# An antibody Fv against an alphaproteobacterial RNA-binding protein

The starting design is an antibody Fv whose heavy chain (HC) and light chain (LC) both rest against an RNA-binding protein from Alphaproteobacteria. Nothing here is measured in a lab: every structure and effect is a computed prediction.

Target: MKPGRQRLDKWLWFTRFARSRSLAAALVEDGFVRVNGTRIDNPAKGIAIGDVVTVAAAHGTAAVRVIALGERRGPAPEAQRLYADLSAGRNAVPDDQD

Starting design: VH: QVQLQESGPGLVKPSETLSLTCTVSGFLIDADFYHWVRQAPGKGLEWLGVISTDGIRNYNTPFTSRLTISVDTSKNQFSLKLSSVTAADTAVYYCARGRPSGIEHWGQGTLVTVSS VL: EIVLTQSPDFQSVTPKEKVTITCRASQSVSKHLHWYQQKPDQSPKLLIKHASTLQSGIPSRFSGSGSGTDFTLTINSLEAEDAATYYCQQNEFLPVTFGQGTKLEIK

Numbering runs sequentially along each chain, without an antibody scheme. The HC covers a target helix bearing nonpolar Leu23, Ala26 and Leu27, followed by acidic Glu29 and Asp30. Both chains meet target Phe32 just beyond the helix, and the LC extends to target Arg34, Arg39 and Asp41. Each variant is built on the best design so far, the incumbent, and compared with it.

## The helix face and its rim

HC F33Y/R57F changes Phe33, which lies against target Ala26, Leu27 and Phe32, and Arg57, which grazes target Ala57 and Ala58. The pair is predicted to be very harmful. No reliable pose emerges, so new contacts cannot be read. A hydroxyl may be costly to bury in this nonpolar patch, but either edit could be responsible.

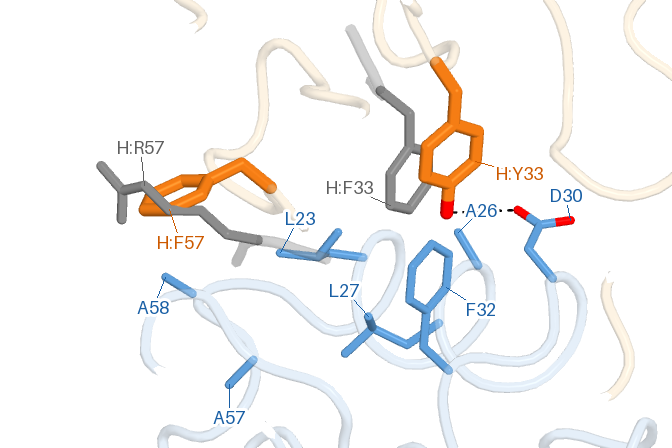
HC F33Y/R57F near target Leu27, Phe32, Ala57 and Ala58, with old side chains gray, new ones orange and target residues blue. Here and below, any dashes link polar atoms that lie close in one sampled model; the text counts only contacts that most of the models share.

Next comes HC G55H/P100H with LC N91R. HC Gly55 skims target Ala58, HC Pro100 rests on target Asp30 and Phe32, and LC Asn91 hydrogen bonds with target Arg39 and the Asp30 backbone. Predicted affinity decreases sharply. The placement becomes uncertain, perhaps because the larger side chains crowd the interface.

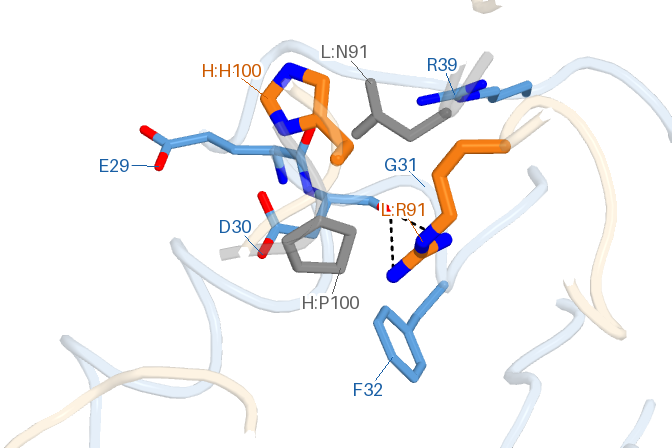
LC N91R and HC P100H beside target Asp30, Phe32 and Arg39.

HC D32Y replaces a CDR-H1 aspartate that has no stable target contact. It is predicted to be neutral, and the incumbent stays. The tyrosine hydrogen bonds to target Ser22 and touches Leu23, while HC Arg57 settles against target Ala58 with a backbone hydrogen bond. Extra contacts need not improve a design.

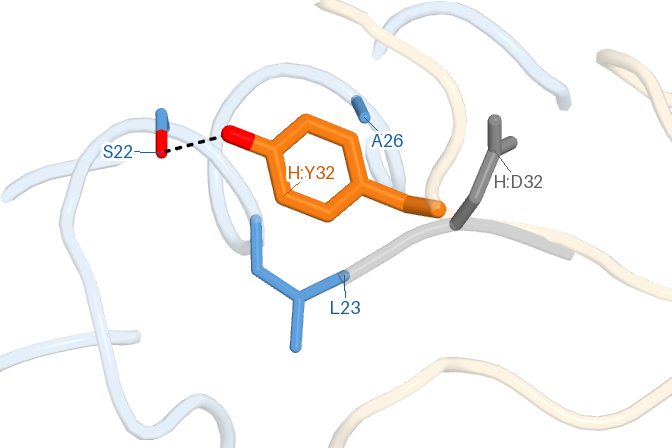
HC D32Y beside target Ser22, Leu23 and Ala26.

## Around target Ala26 and Phe32

HC V50Y/R99N alters Val50, which touches target Phe32, and Arg99, which lies on target Ala26 and forms salt bridges with Glu29 and Asp30. The variant is predicted to be strongly deleterious, and its pose is unresolved. Asparagine lacks arginine's charge and reach, and tyrosine may overfill the valine's space.

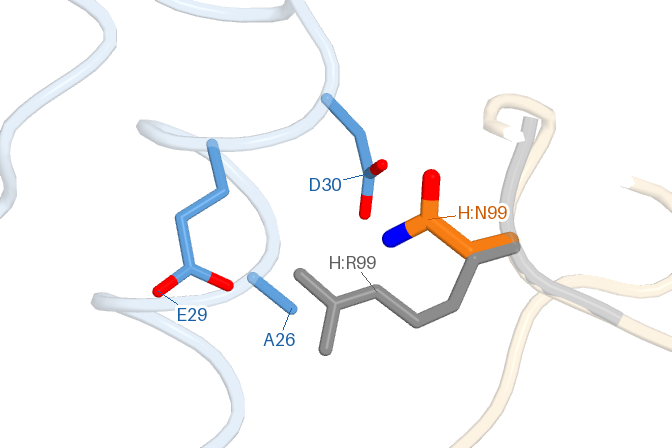
HC R99N, overlaid on the earlier pose, with target Ala26, Glu29 and Asp30.

HC F33V changes only the ring that sits against target Ala26, Leu27 and Phe32. A large decrease in predicted affinity follows, with no dependable pose. Short, branched valine probably cannot span the same patch.

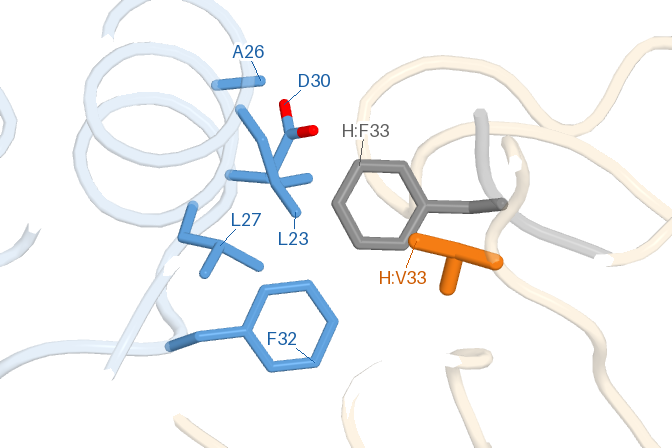
HC F33V facing target Ala26, Leu27 and Phe32.

HC F33W/R57A enlarges that ring and trims the arginine beside target Ala57 and Ala58. This is predicted to be very harmful, leaving the complex poorly defined. Tryptophan may be too bulky, though its effect cannot be separated from the alanine's.

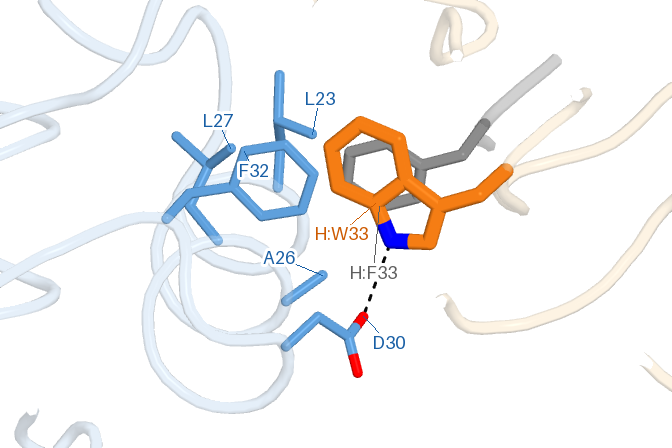
HC F33W among target Leu23, Ala26, Leu27 and Phe32.

With HC F33M, a flexible nonpolar chain replaces the ring on target Ala26, Leu27 and Phe32. Predicted affinity decreases, though less steeply than with valine. The pose is again uncertain. Methionine's length may compensate in part, but the flat ring seems to matter beyond hydrophobicity alone.

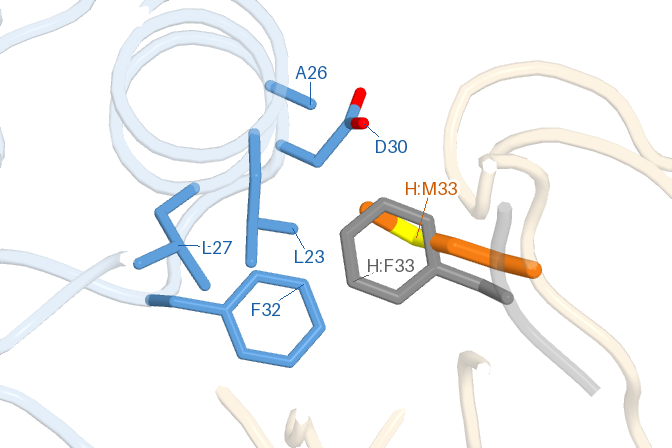
HC F33M near target Ala26, Leu27 and Phe32.

HC F33V with LC N91Y removes the same ring along with the asparagine that bonds to target Asp30 and Arg39. The combination is predicted to be highly deleterious and yields no trustworthy pose. The valine edit is damaging enough alone, so this says little about the tyrosine except that it offers no rescue.

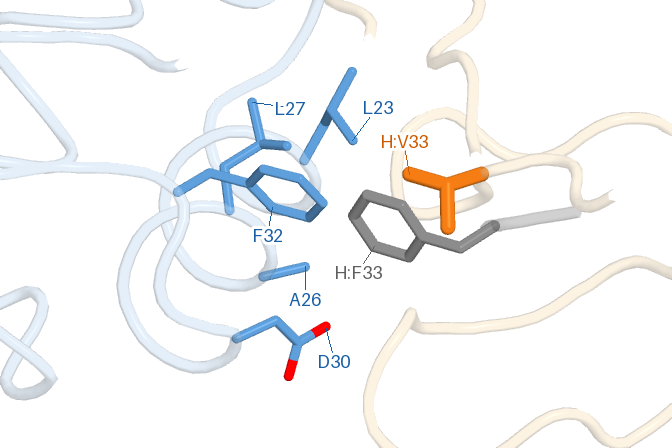
HC F33V with target Leu27, Asp30 and Phe32.

## The target's strands

HC R57T with LC F93D edits both chains. HC Arg57 brushes target Ala57 and Ala58, while LC Phe93 leans on target Arg34. Predicted affinity increases, making this the incumbent. LC Asp93 forms a salt bridge with target Arg34, and HC Thr57 makes a backbone-to-backbone hydrogen bond with target Ala58, although HC Ile56 loses contact with target Ala57. Charge pairing is a plausible reason, but neither edit is tested alone.

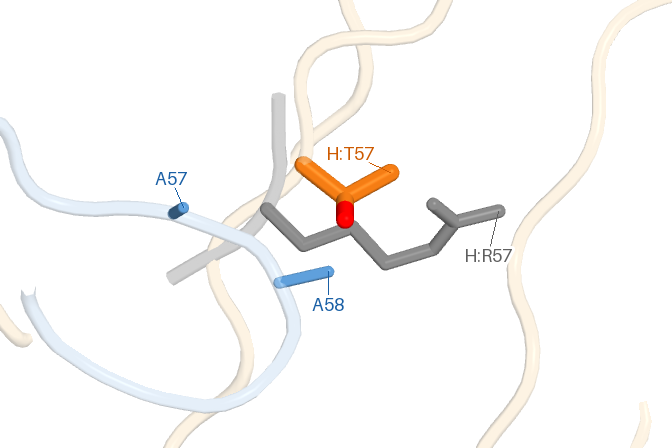
HC R57T alongside target Ala57 and Ala58.

## The HC loops along the helix

HC T53I/R99Q changes Thr53, which has no persistent target contact, and Arg99, the partner of target Glu29 and Asp30. The edits are predicted to be very harmful, and no clear pose results. Both variants that neutralize HC Arg99 fare badly, suggesting that its charge matters, although each carries another edit.

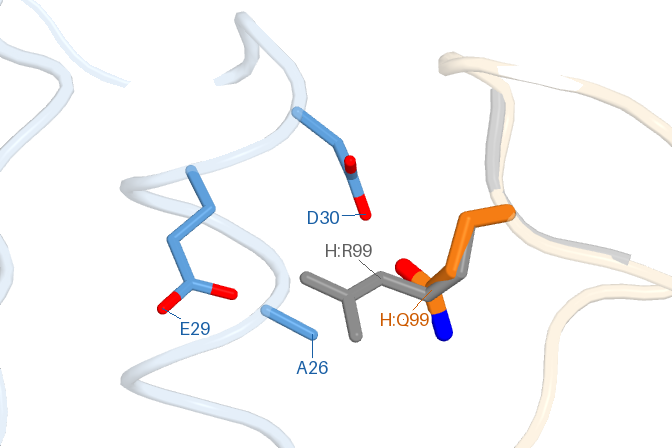
HC R99Q, placed on the earlier pose, near target Ala26, Glu29 and Asp30.

HC F33M/D54N comes with LC L94Y. In the incumbent, HC Phe33 covers target Leu23, Ala26, Leu27 and Phe32, HC Asp54 touches target Arg19 and Leu23, and LC Leu94 meets target Gly31 and Phe32. Predicted affinity decreases greatly, without a reliable placement. Methionine was already unfavorable alone; losing a charge near target Arg19 and adding bulk near Phe32 may compound the damage.

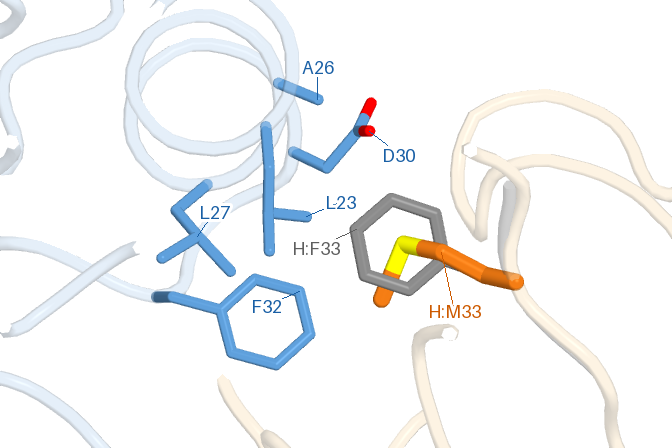
HC F33M, superimposed on the earlier pose, with target Leu23, Ala26, Leu27 and Phe32.

HC D32Y returns on the current incumbent, where Asp32 still lacks a steady partner. The edit is predicted to be harmless but brings no gain, and is not kept. Its ring lies against target Ser22, Leu23 and Ala26, perhaps too far out on the rim to add much.

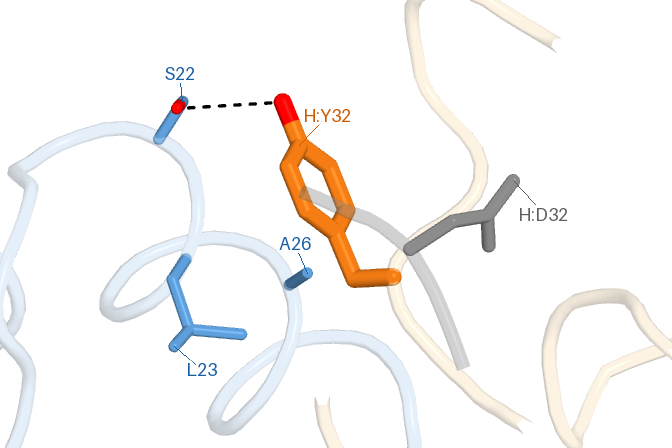
HC D32Y next to target Ser22, Leu23 and Ala26.

## CDR-H2 and its neighbors

HC N58V replaces an asparagine in glancing contact with target Phe32, Ala56, Ala57 and Ala58. It is predicted to be beneficial and joins the incumbent. The valine presses against target Phe32, and HC Ile56 gains contact with target Ala56 and Ala57. The HC Thr57 backbone bond disappears, as does the packing of HC Phe33 on target Leu23 and of LC His32 on target Asp41. A better nonpolar match apparently outweighs those losses.

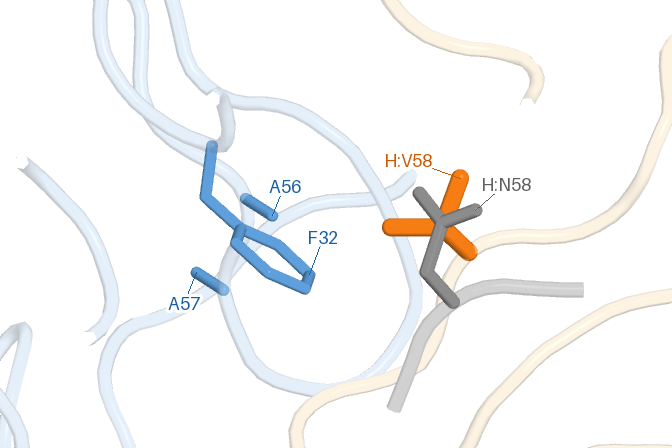
HC N58V near target Phe32, Ala56 and Ala57.

HC D54E/I56T is combined with LC H32R. HC Asp54 now has a salt bridge to target Arg19, HC Ile56 nestles against target Leu27, Ala56 and Ala57, and LC His32 hydrogen bonds to target Arg39 and Asp41. Together the edits are predicted to be strongly deleterious, and the pose is undetermined. Threonine may weaken the packing, glutamate may overreach, or the new arginine may repel target Arg39.

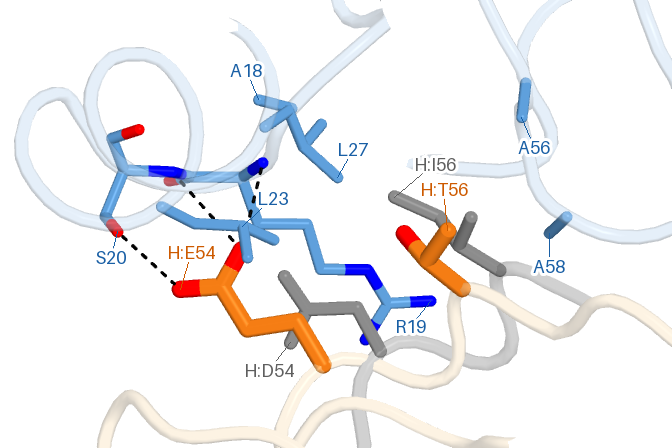
HC D54E/I56T with target Arg19, Leu23, Leu27 and Ala56.

## The acidic end of the helix

HC D32Y/P100R comes with LC V96I. Of the old residues, only HC Pro100 contacts the target consistently, at Asp30 and Phe32. The set is predicted to be helpful and becomes the incumbent. HC Arg100 forms a salt bridge with target Glu29 and a backbone hydrogen bond to target Asp30, while HC Tyr32 and LC Ile96 make no lasting target contact.

Nearby, HC Asp30, Ala31 and Phe33 gain contacts with target Ser20, Ser22 and Leu23, respectively. HC Arg99 and Ser101 give up some of their contact with target Asp30, and LC Glu92 loses a backbone bond to target Arg39. Added positive charge is a likely explanation for the gain, though the arginine edit is never isolated.

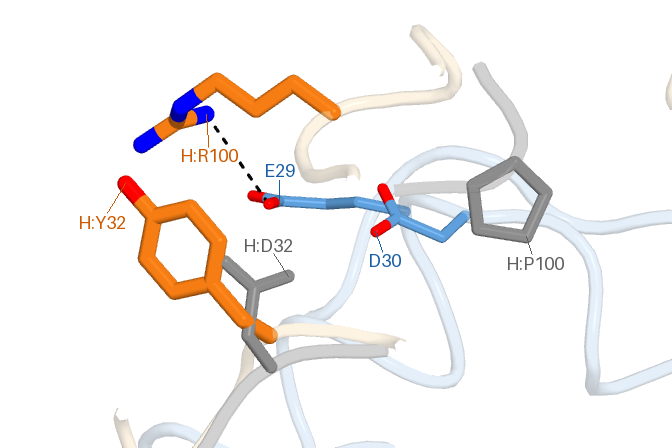
HC D32Y/P100R with target Glu29 and Asp30, the old binder overlaid on the new pose.

## What this target wants

The best design carries HC D32Y/R57T/N58V/P100R and LC F93D/V96I, and its predicted affinity is far above the starting design's.

Best design: VH: QVQLQESGPGLVKPSETLSLTCTVSGFLIDAYFYHWVRQAPGKGLEWLGVISTDGITVYNTPFTSRLTISVDTSKNQFSLKLSSVTAADTAVYYCARGRRSGIEHWGQGTLVTVSS VL: EIVLTQSPDFQSVTPKEKVTITCRASQSVSKHLHWYQQKPDQSPKLLIKHASTLQSGIPSRFSGSGSGTDFTLTINSLEAEDAATYYCQQNEDLPITFGQGTKLEIK

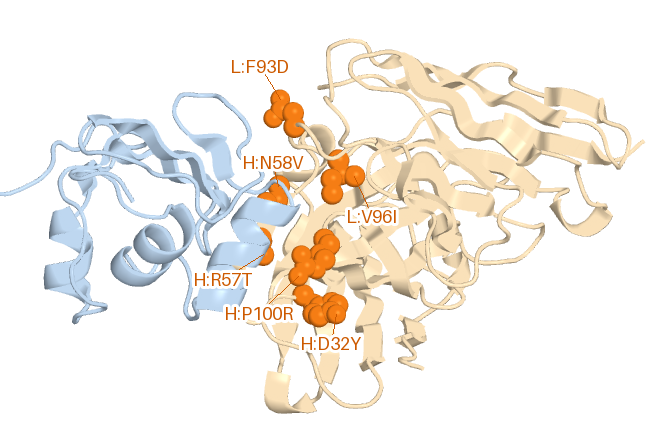
The whole complex, with the target pale blue, the binder pale orange and side chains that differ from the start as orange spheres.

The predictions favor a closely fitted nonpolar center over the target's helix and Phe32. The clearest evidence supports phenylalanine at HC 33 and valine over asparagine at HC 58. HC Val50, HC Ile56 and LC Leu94 complete that surface.

Around it, they favor complementary charges, though this evidence comes from combined edits: arginines at HC 99 and 100 facing target Glu29 and Asp30, aspartate at HC 54 facing target Arg19, and aspartate at LC 93 facing target Arg34. LC His32 and Asn91 supply hydrogen bonds around target Arg39.

The modelled results argue against replacing HC Phe33 and, more tentatively, against neutralizing HC Arg99, making HC Ile56 polar, or adding bulk at HC 50, LC 91 or LC 94. Extra rim contacts from HC 32 bring no predicted benefit on their own.